Researcher: The starting design is a 79-residue minibinder against 60S ribosomal protein L27 from Dreissena polymorpha.

Target: MGKFMKSGKVVLVLGGRFAGRKAVIVKNYDEGTSDKPYGHALVAGIERYPRRVTRSMGKKKIKQKSKVKPFIRVYNYNHLMPTRYSIDVVLDKGAVNKEVFKDPARKRKAKREVKAKFEERYKSGKNKWFFQKLRF

Starting binder: PSVEETLSEMTKSFQEALKKVDKKNAEKLLNKVIQKFIKLMKKASKAAKDEEEEEEFIAKLRNALQDVEKQFEKQLENQ

Modelled complex:
Amino acid sequence: MGKFMKSGKVVLVLGGRFAGRKAVIVKNYDEGTSDKPYGHALVAGIERYPRRVTRSMGKKKIKQKSKVKPFIRVYNYNHLMPTRYSIDVVLDKGAVNKEVFKDPARKRKAKREVKAKFEERYKSGKNKWFFQKLRF
Amino acid sequence: PSVEETLSEMTKSFQEALKKVDKKNAEKLLNKVIQKFIKLMKKASKAAKDEEEEEEFIAKLRNALQDVEKQFEKQLENQ
Repeated sequence: MGKFMKSGKVVLVLGGRFAGRKAVIVKNYDEGTSDKPYGHALVAGIERYPRRVTRSMGKKKIKQKSKVKPFIRVYNYNHLMPTRYSIDVVLDKGAVNKEVFKDPARKRKAKREVKAKFEERYKSGKNKWFFQKLRF
Repeated sequence: PSVEETLSEMTKSFQEALKKVDKKNAEKLLNKVIQKFIKLMKKASKAAKDEEEEEEFIAKLRNALQDVEKQFEKQLENQ
């Protein structure tokens, strides 16, 4: 009995540079593709987590502390652990897709899209678990 | 003790502790166990001799995490 790897599902990265980081599935490939004939997913995750904000902070300080540095990666399902959490952040699939790895300009645009959507979600106060750094 | 033995003992300890806590504290307990598992895995991966051994450790970590998530869901369904 496992959890399905679906768009919007929050996963933990288990290996590589971003091990221990949380990410959301953007697009899943349960049966693989011709060049990756195994279950894998395009994920958008958090490289640098936002800092805590309080009601006493001014708007400028809140904006600064709410900054998120995202990452975009493809992972074999074996390197992902699905969680019980999901987020309903809508990402522009024309900007955030596998083609971004072919072109640095596309990758920068995709990261800007992810960054904007994650920061908007964090400021709304939703999905707190996703934005909390796991302490080691 | 081996990585597998340590993960098994930590899973067993989590199961016993989970029976004694309410819903709010159960989530905190789960998050704490996840953090400990990932910490153990990072240490084990650094000690790995090659990529095959590292992949074995990742697989064991994944299985242990699935086990504790399953136990967590089962406990909450019984409340």

How does it sit?

Modeller: Its second and third helices face the target. On the second, Glu27 and Asn31 hydrogen-bond to the target's Tyr85 and Trp129, while Gln35, Ile38 and Lys39 lie along the target's Leu134 and Phe136. The third runs past the target's Leu14, His79, Met81 and Arg84. All structures and effects here come from comparing computed models, not from measurement.

Researcher: What do p.Ile34Val and p.Phe72Gln do to the binder?

Modeller: The mutant is predicted to bind worse. Ile34 grazes the target's Leu12 and Leu134, and Phe72 rests against its Arg84. Both substitutions remove nonpolar surface, which may matter, but the mutant cannot be placed reliably.

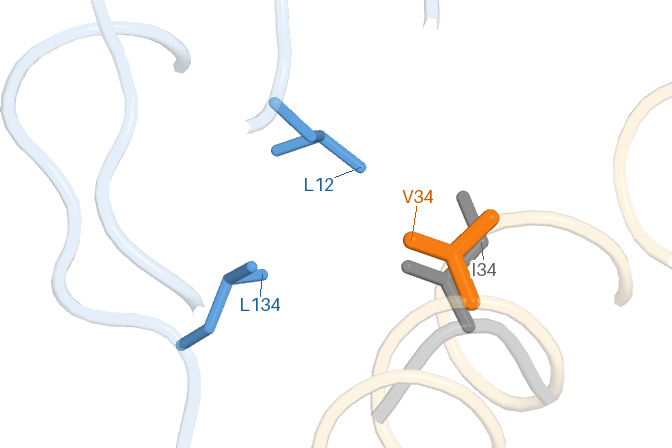
The binder's p.Ile34Val near target Leu12 and Leu134, with the old side chain gray, the new one orange and target residues blue. Dashes in these pictures mark polar contacts in a single prediction; the text goes by what most predictions agree on, which may be fewer bonds.

Researcher: And p.Leu61Gln with p.Glu69Gln, on the third helix?

Modeller: Predicted binding is worse. Originally Leu61 just reaches the target's Leu14, and Glu69 skims Met81, Thr83 and Arg84. Losing a hydrophobic side chain or a negative charge could hurt, but the mutant's position is too uncertain to say.

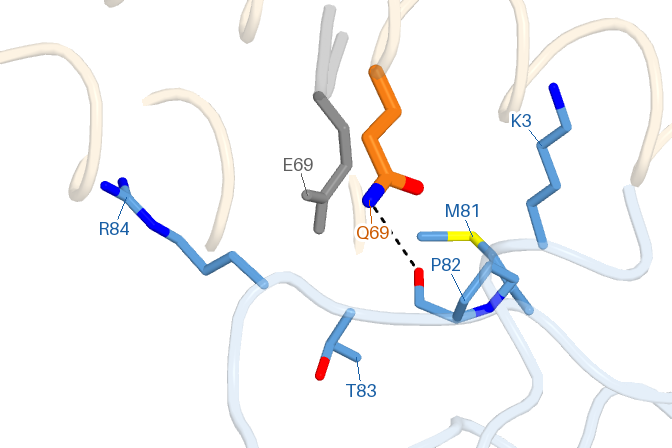
p.Glu69Gln with target Met81, Thr83 and Arg84.

Researcher: What about p.Leu61Phe with p.Arg62Lys?

Modeller: This pair is predicted to bind better and becomes the incumbent. Like the arginine, Lys62 touches the target's Leu14 and hydrogen-bonds to the Leu80 backbone, but it trades contact with Asn78 for a bond to the Tyr77 backbone. Its compact amine may suit that loop. Phe61 has no consistent target contact, though the binder's Met41 now meets Leu14. Neither substitution can be credited alone.

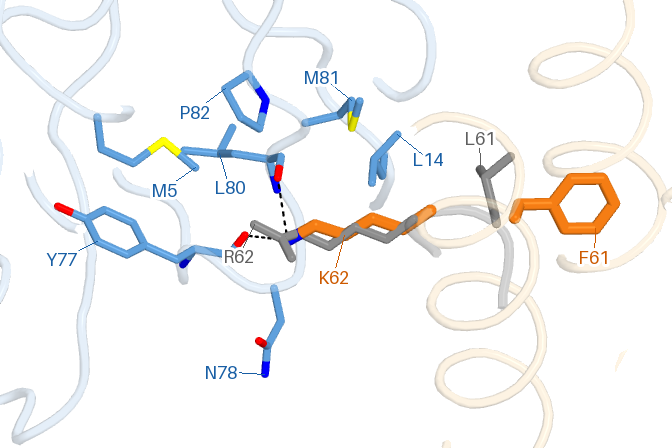
p.Arg62Lys and p.Leu61Phe with target Leu14, Tyr77, Asn78 and Leu80.

Researcher: How does p.Gln35Arg fare, on the second helix?

Modeller: It is predicted to bind about the same, so the incumbent stays. Arginine keeps the glutamine's contacts with target Leu134 and Phe136 and adds Arg135. Bringing like charges together may offset the extra contact.

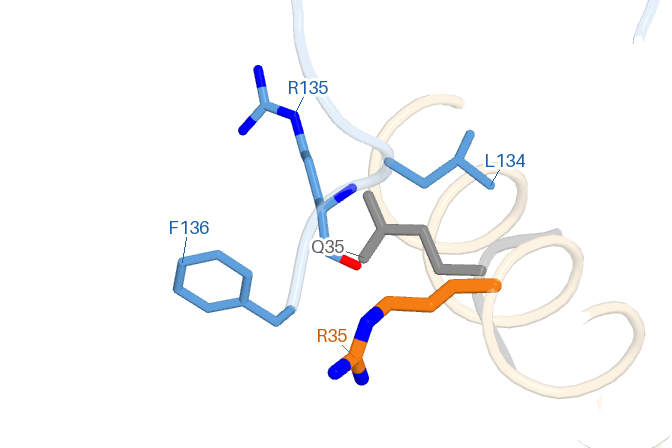
p.Gln35Arg with target Leu134, Arg135 and Phe136.

Researcher: And p.Lys39Glu with p.Leu65Tyr?

Modeller: That mutant is predicted to bind far worse. In the incumbent, Lys39 leans on the target's Phe136 and Leu65 on its Met81. Tyrosine might crowd the interface, or glutamate might suit Phe136 poorly, but no dependable arrangement emerges to show which.

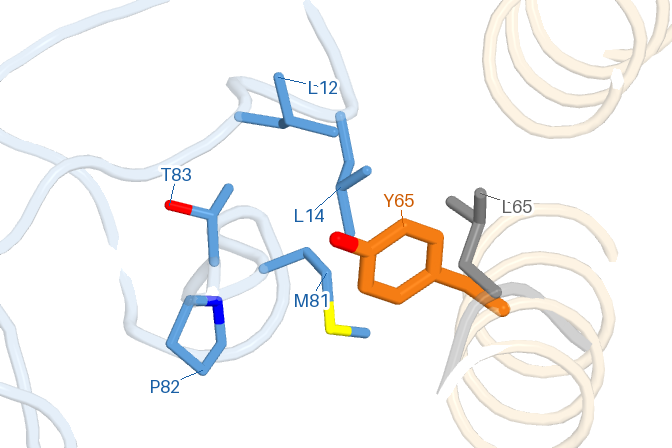
p.Leu65Tyr with target Leu12, Leu14 and Met81.

Researcher: What does p.Gln35Glu do?

Modeller: It is predicted to bind far better and is carried forward. Glu35 keeps the target's Leu134, exchanges Phe136 for Arg135, and hydrogen-bonds to the Arg135 backbone, which Arg35 does not. Its negative charge plausibly suits this basic tail. Nearby, the binder's Ile38 regains target Gly20, while Lys42 recovers a bond to the Ala19 backbone and reaches Phe136.

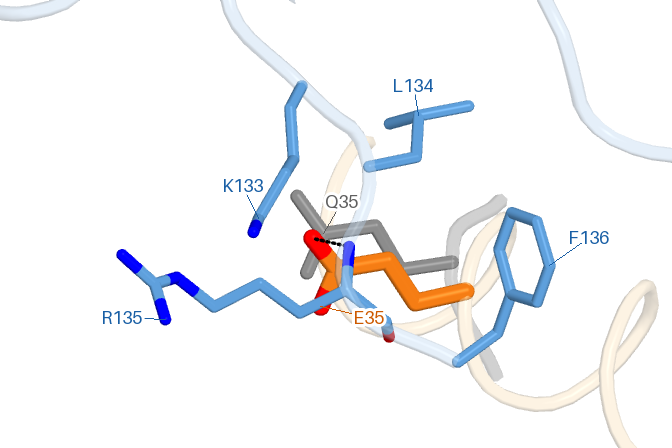
p.Gln35Glu with target Lys133, Leu134, Arg135 and Phe136.

Researcher: What about p.Glu27Ser, earlier in that helix?

Modeller: The prediction is worse binding. Serine seems too short to keep the glutamate's hydrogen bond to target Tyr85, and only brushes it and Trp129. The binder's Asn31 picks up Gln132 and Leu134, but Phe72 leaves the target's Arg84.

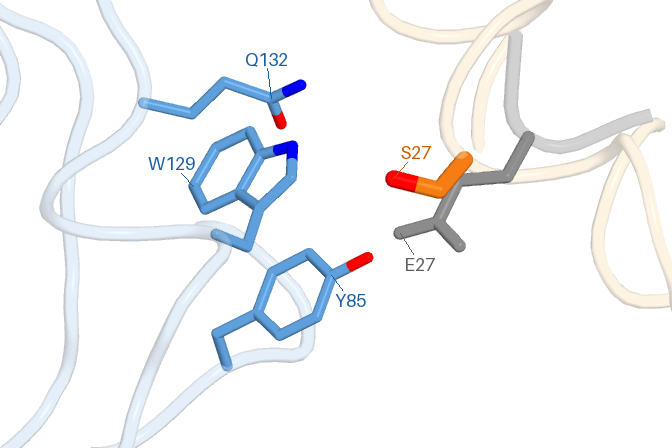
p.Glu27Ser with target Tyr85, Trp129 and Gln132.

Researcher: And p.Ile38Met with p.Phe72Ile?

Modeller: Together they are predicted to bind worse. Met38 adds target Leu12 and Ala19 to the isoleucine's Gly20 and Phe136. However, Ile72 loses the ring's contact with Arg84, and the binder's Lys42 loses its bond to Ala19. These losses may outweigh the gains.

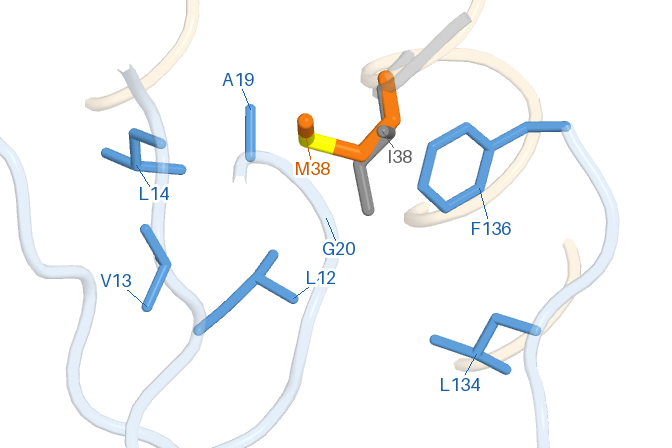
p.Ile38Met with target Leu12, Ala19, Gly20 and Phe136.

Researcher: How about p.Lys62Phe?

Modeller: Far worse binding is predicted, with no trustworthy placement. A phenyl ring cannot donate the lysine's hydrogen bonds to the backbone of target Tyr77 and Leu80, a likely cause.

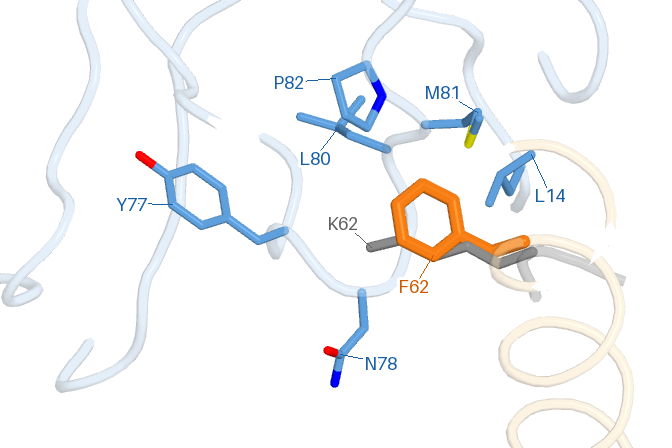
p.Lys62Phe laid onto the earlier design's pose, with target Leu14, Tyr77 and Leu80.

Researcher: What follows from p.Lys42Arg with p.Ile58Tyr?

Modeller: The mutant is predicted to bind far worse. Arg42 stays against target Phe136 but drops the bond to the Ala19 backbone. Tyr58 keeps Leu14 and His79 and adds Gly15, while the binder's Glu69 shifts from Met81 to Arg84. The bulkier side chains may be displacing the helices.

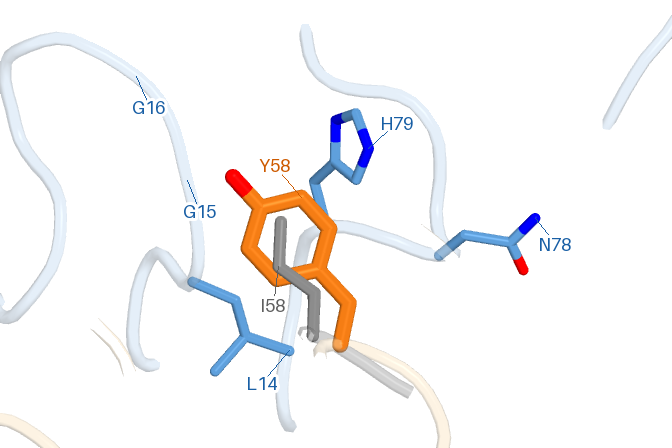
p.Ile58Tyr with target Leu14, Gly15 and His79.

Researcher: And p.Met41Ile, on the second helix?

Modeller: It is predicted to bind worse. Both side chains touch the target's Leu14, and the binder's Ile34 even gains Leu12, so the contacts do not explain the drop.

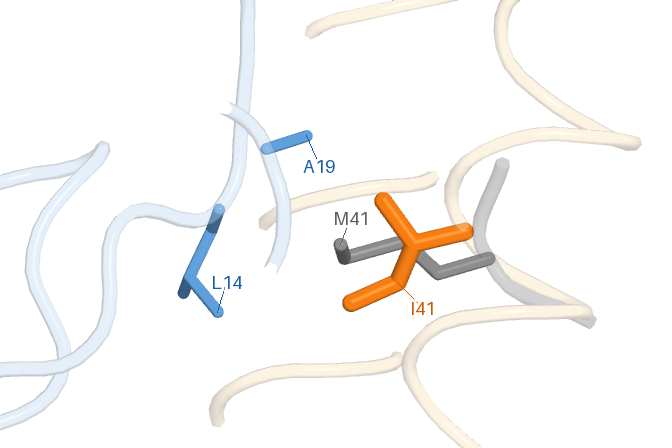
p.Met41Ile with target Leu14 and Ala19.

Researcher: What about p.Glu55Thr with p.Leu76Gln, both on the third helix?

Modeller: Predicted binding is far worse. Glu55 lies against the target's His79 and hydrogen-bonds to it, whereas the shorter threonine makes no lasting contact. Gln76 also loses the leucine's faint touch on Arg84. The lost bond is the likelier cause, though it is not isolated.

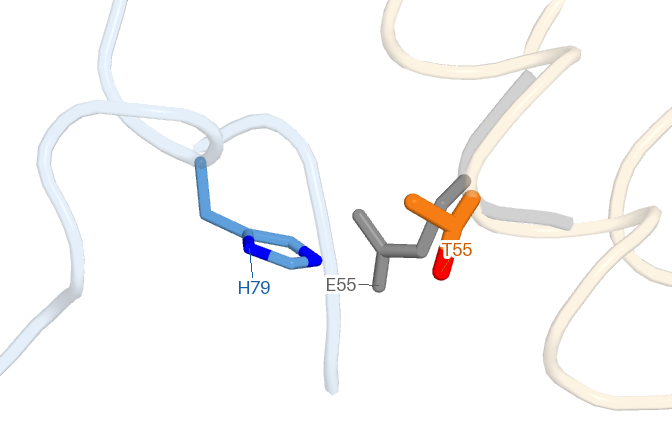
p.Glu55Thr with target His79.

Researcher: How do p.Ile34Phe and p.Glu69Thr fare?

Modeller: They are predicted to bind better and make the new incumbent. Where isoleucine only grazes target Leu12 and Leu134, Phe34 nestles among those, Thr83 and Trp129, apparently filling a largely hydrophobic hollow. Thr69 keeps the glutamate's contact with Met81. The binder's Glu27, Leu30 and Asn31 also settle against Trp129, Tyr85 and Leu134, respectively. The contacts point to the ring, but threonine may contribute.

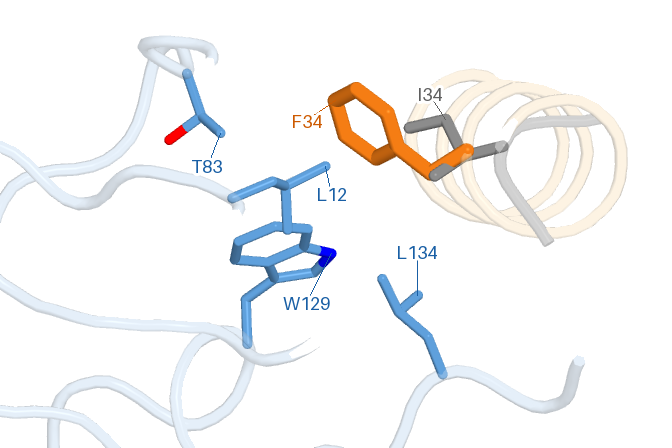
p.Ile34Phe with target Leu12, Thr83, Trp129 and Leu134.

Researcher: And p.Ile38Met with p.Leu65Met?

Modeller: This combination is predicted to bind worse. Met38 keeps target Phe136 but loses Gly20, and Met65 meets Met81 as leucine does. The binder's Phe34 moves from Thr83 toward Met81, while Leu30 and Asn31 lose Tyr85 and Leu134. The flexible methionines may hold the interface less precisely.

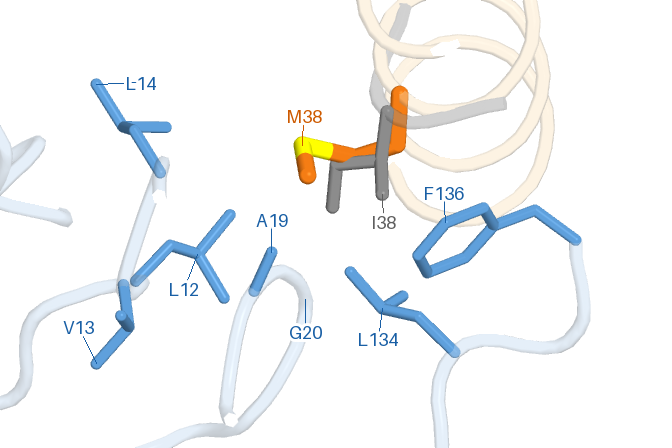
p.Ile38Met with target Gly20, Leu134 and Phe136.

Researcher: What does p.Glu4Asp do, on the first helix?

Modeller: Predicted binding is essentially unchanged, and the incumbent stands. The charge is conserved, and neither side chain engages the target.

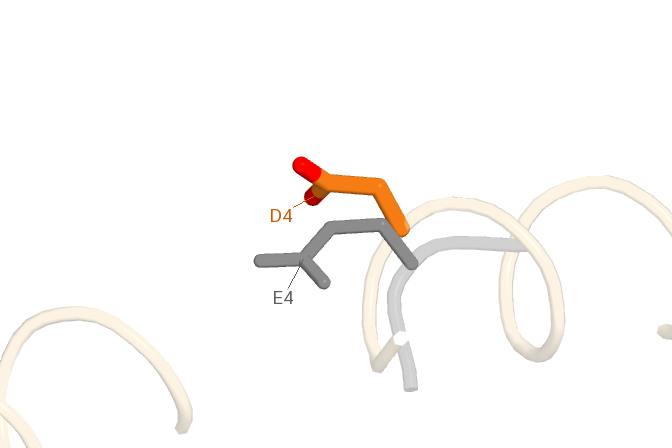
p.Glu4Asp, with no target residue close enough to draw.

Researcher: And p.Leu30Ile with p.Phe72Gln?

Modeller: That mutant is predicted to bind far worse. Ile30 loses the leucine's contact with target Tyr85, and Gln72 hardly reaches Arg84, where the ring rests. The binder's Glu27, Phe34 and Glu73 also lose Trp129, Thr83 and Arg84, respectively, suggesting that this whole end loosens.

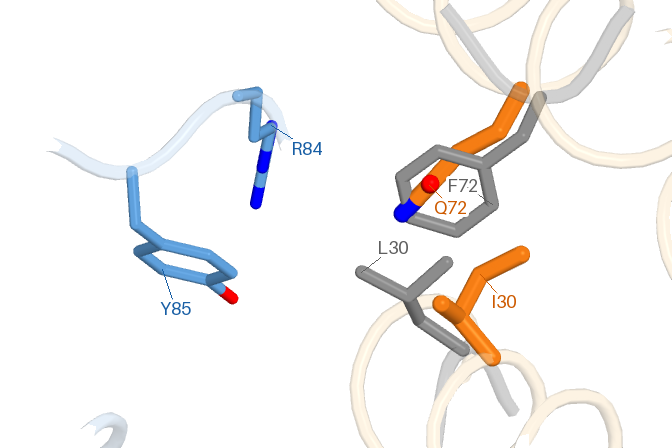
p.Leu30Ile and p.Phe72Gln with target Arg84 and Tyr85.

Researcher: Which design is best overall?

Modeller: The incumbent carrying p.Ile34Phe, p.Gln35Glu, p.Leu61Phe, p.Arg62Lys and p.Glu69Thr. It is predicted to bind far better than the start, with a confidently modelled interface.

Final binder: PSVEETLSEMTKSFQEALKKVDKKNAEKLLNKVFEKFIKLMKKASKAAKDEEEEEEFIAKFKNALQDVTKQFEKQLENQ

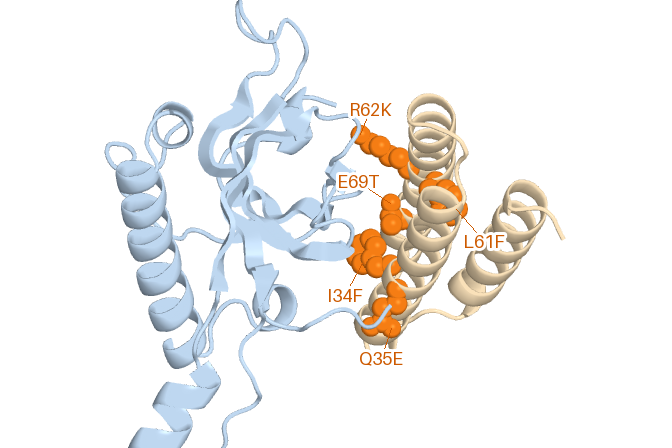
The final complex, target pale blue and binder pale orange, with side chains that differ from the start as orange spheres.

Researcher: So what does this target want from a binder?

Modeller: The predictions favor a hydrophobic center: an aromatic ring at binder position 34 among the target's Leu12, Trp129 and Leu134, Ile38 against Phe136, Met41 and Ile58 against Leu14, and Leu65 against Met81. Leu30 and Phe72 cover the target's Tyr85 and Arg84.

Around that center, they favor polar side chains that reach their target partners: Glu35 to the Arg135 backbone, Lys62 to the Tyr77 and Leu80 backbone, Lys42 to the Ala19 backbone, Glu27 to Tyr85 and Glu55 to His79.

They disfavor serine at 27, isoleucine at 41 and phenylalanine at 62. On evidence from paired substitutions only, they also argue against shortening Glu55, placing tyrosine at 58 or 65, using methionine at 38, and removing the ring at 72.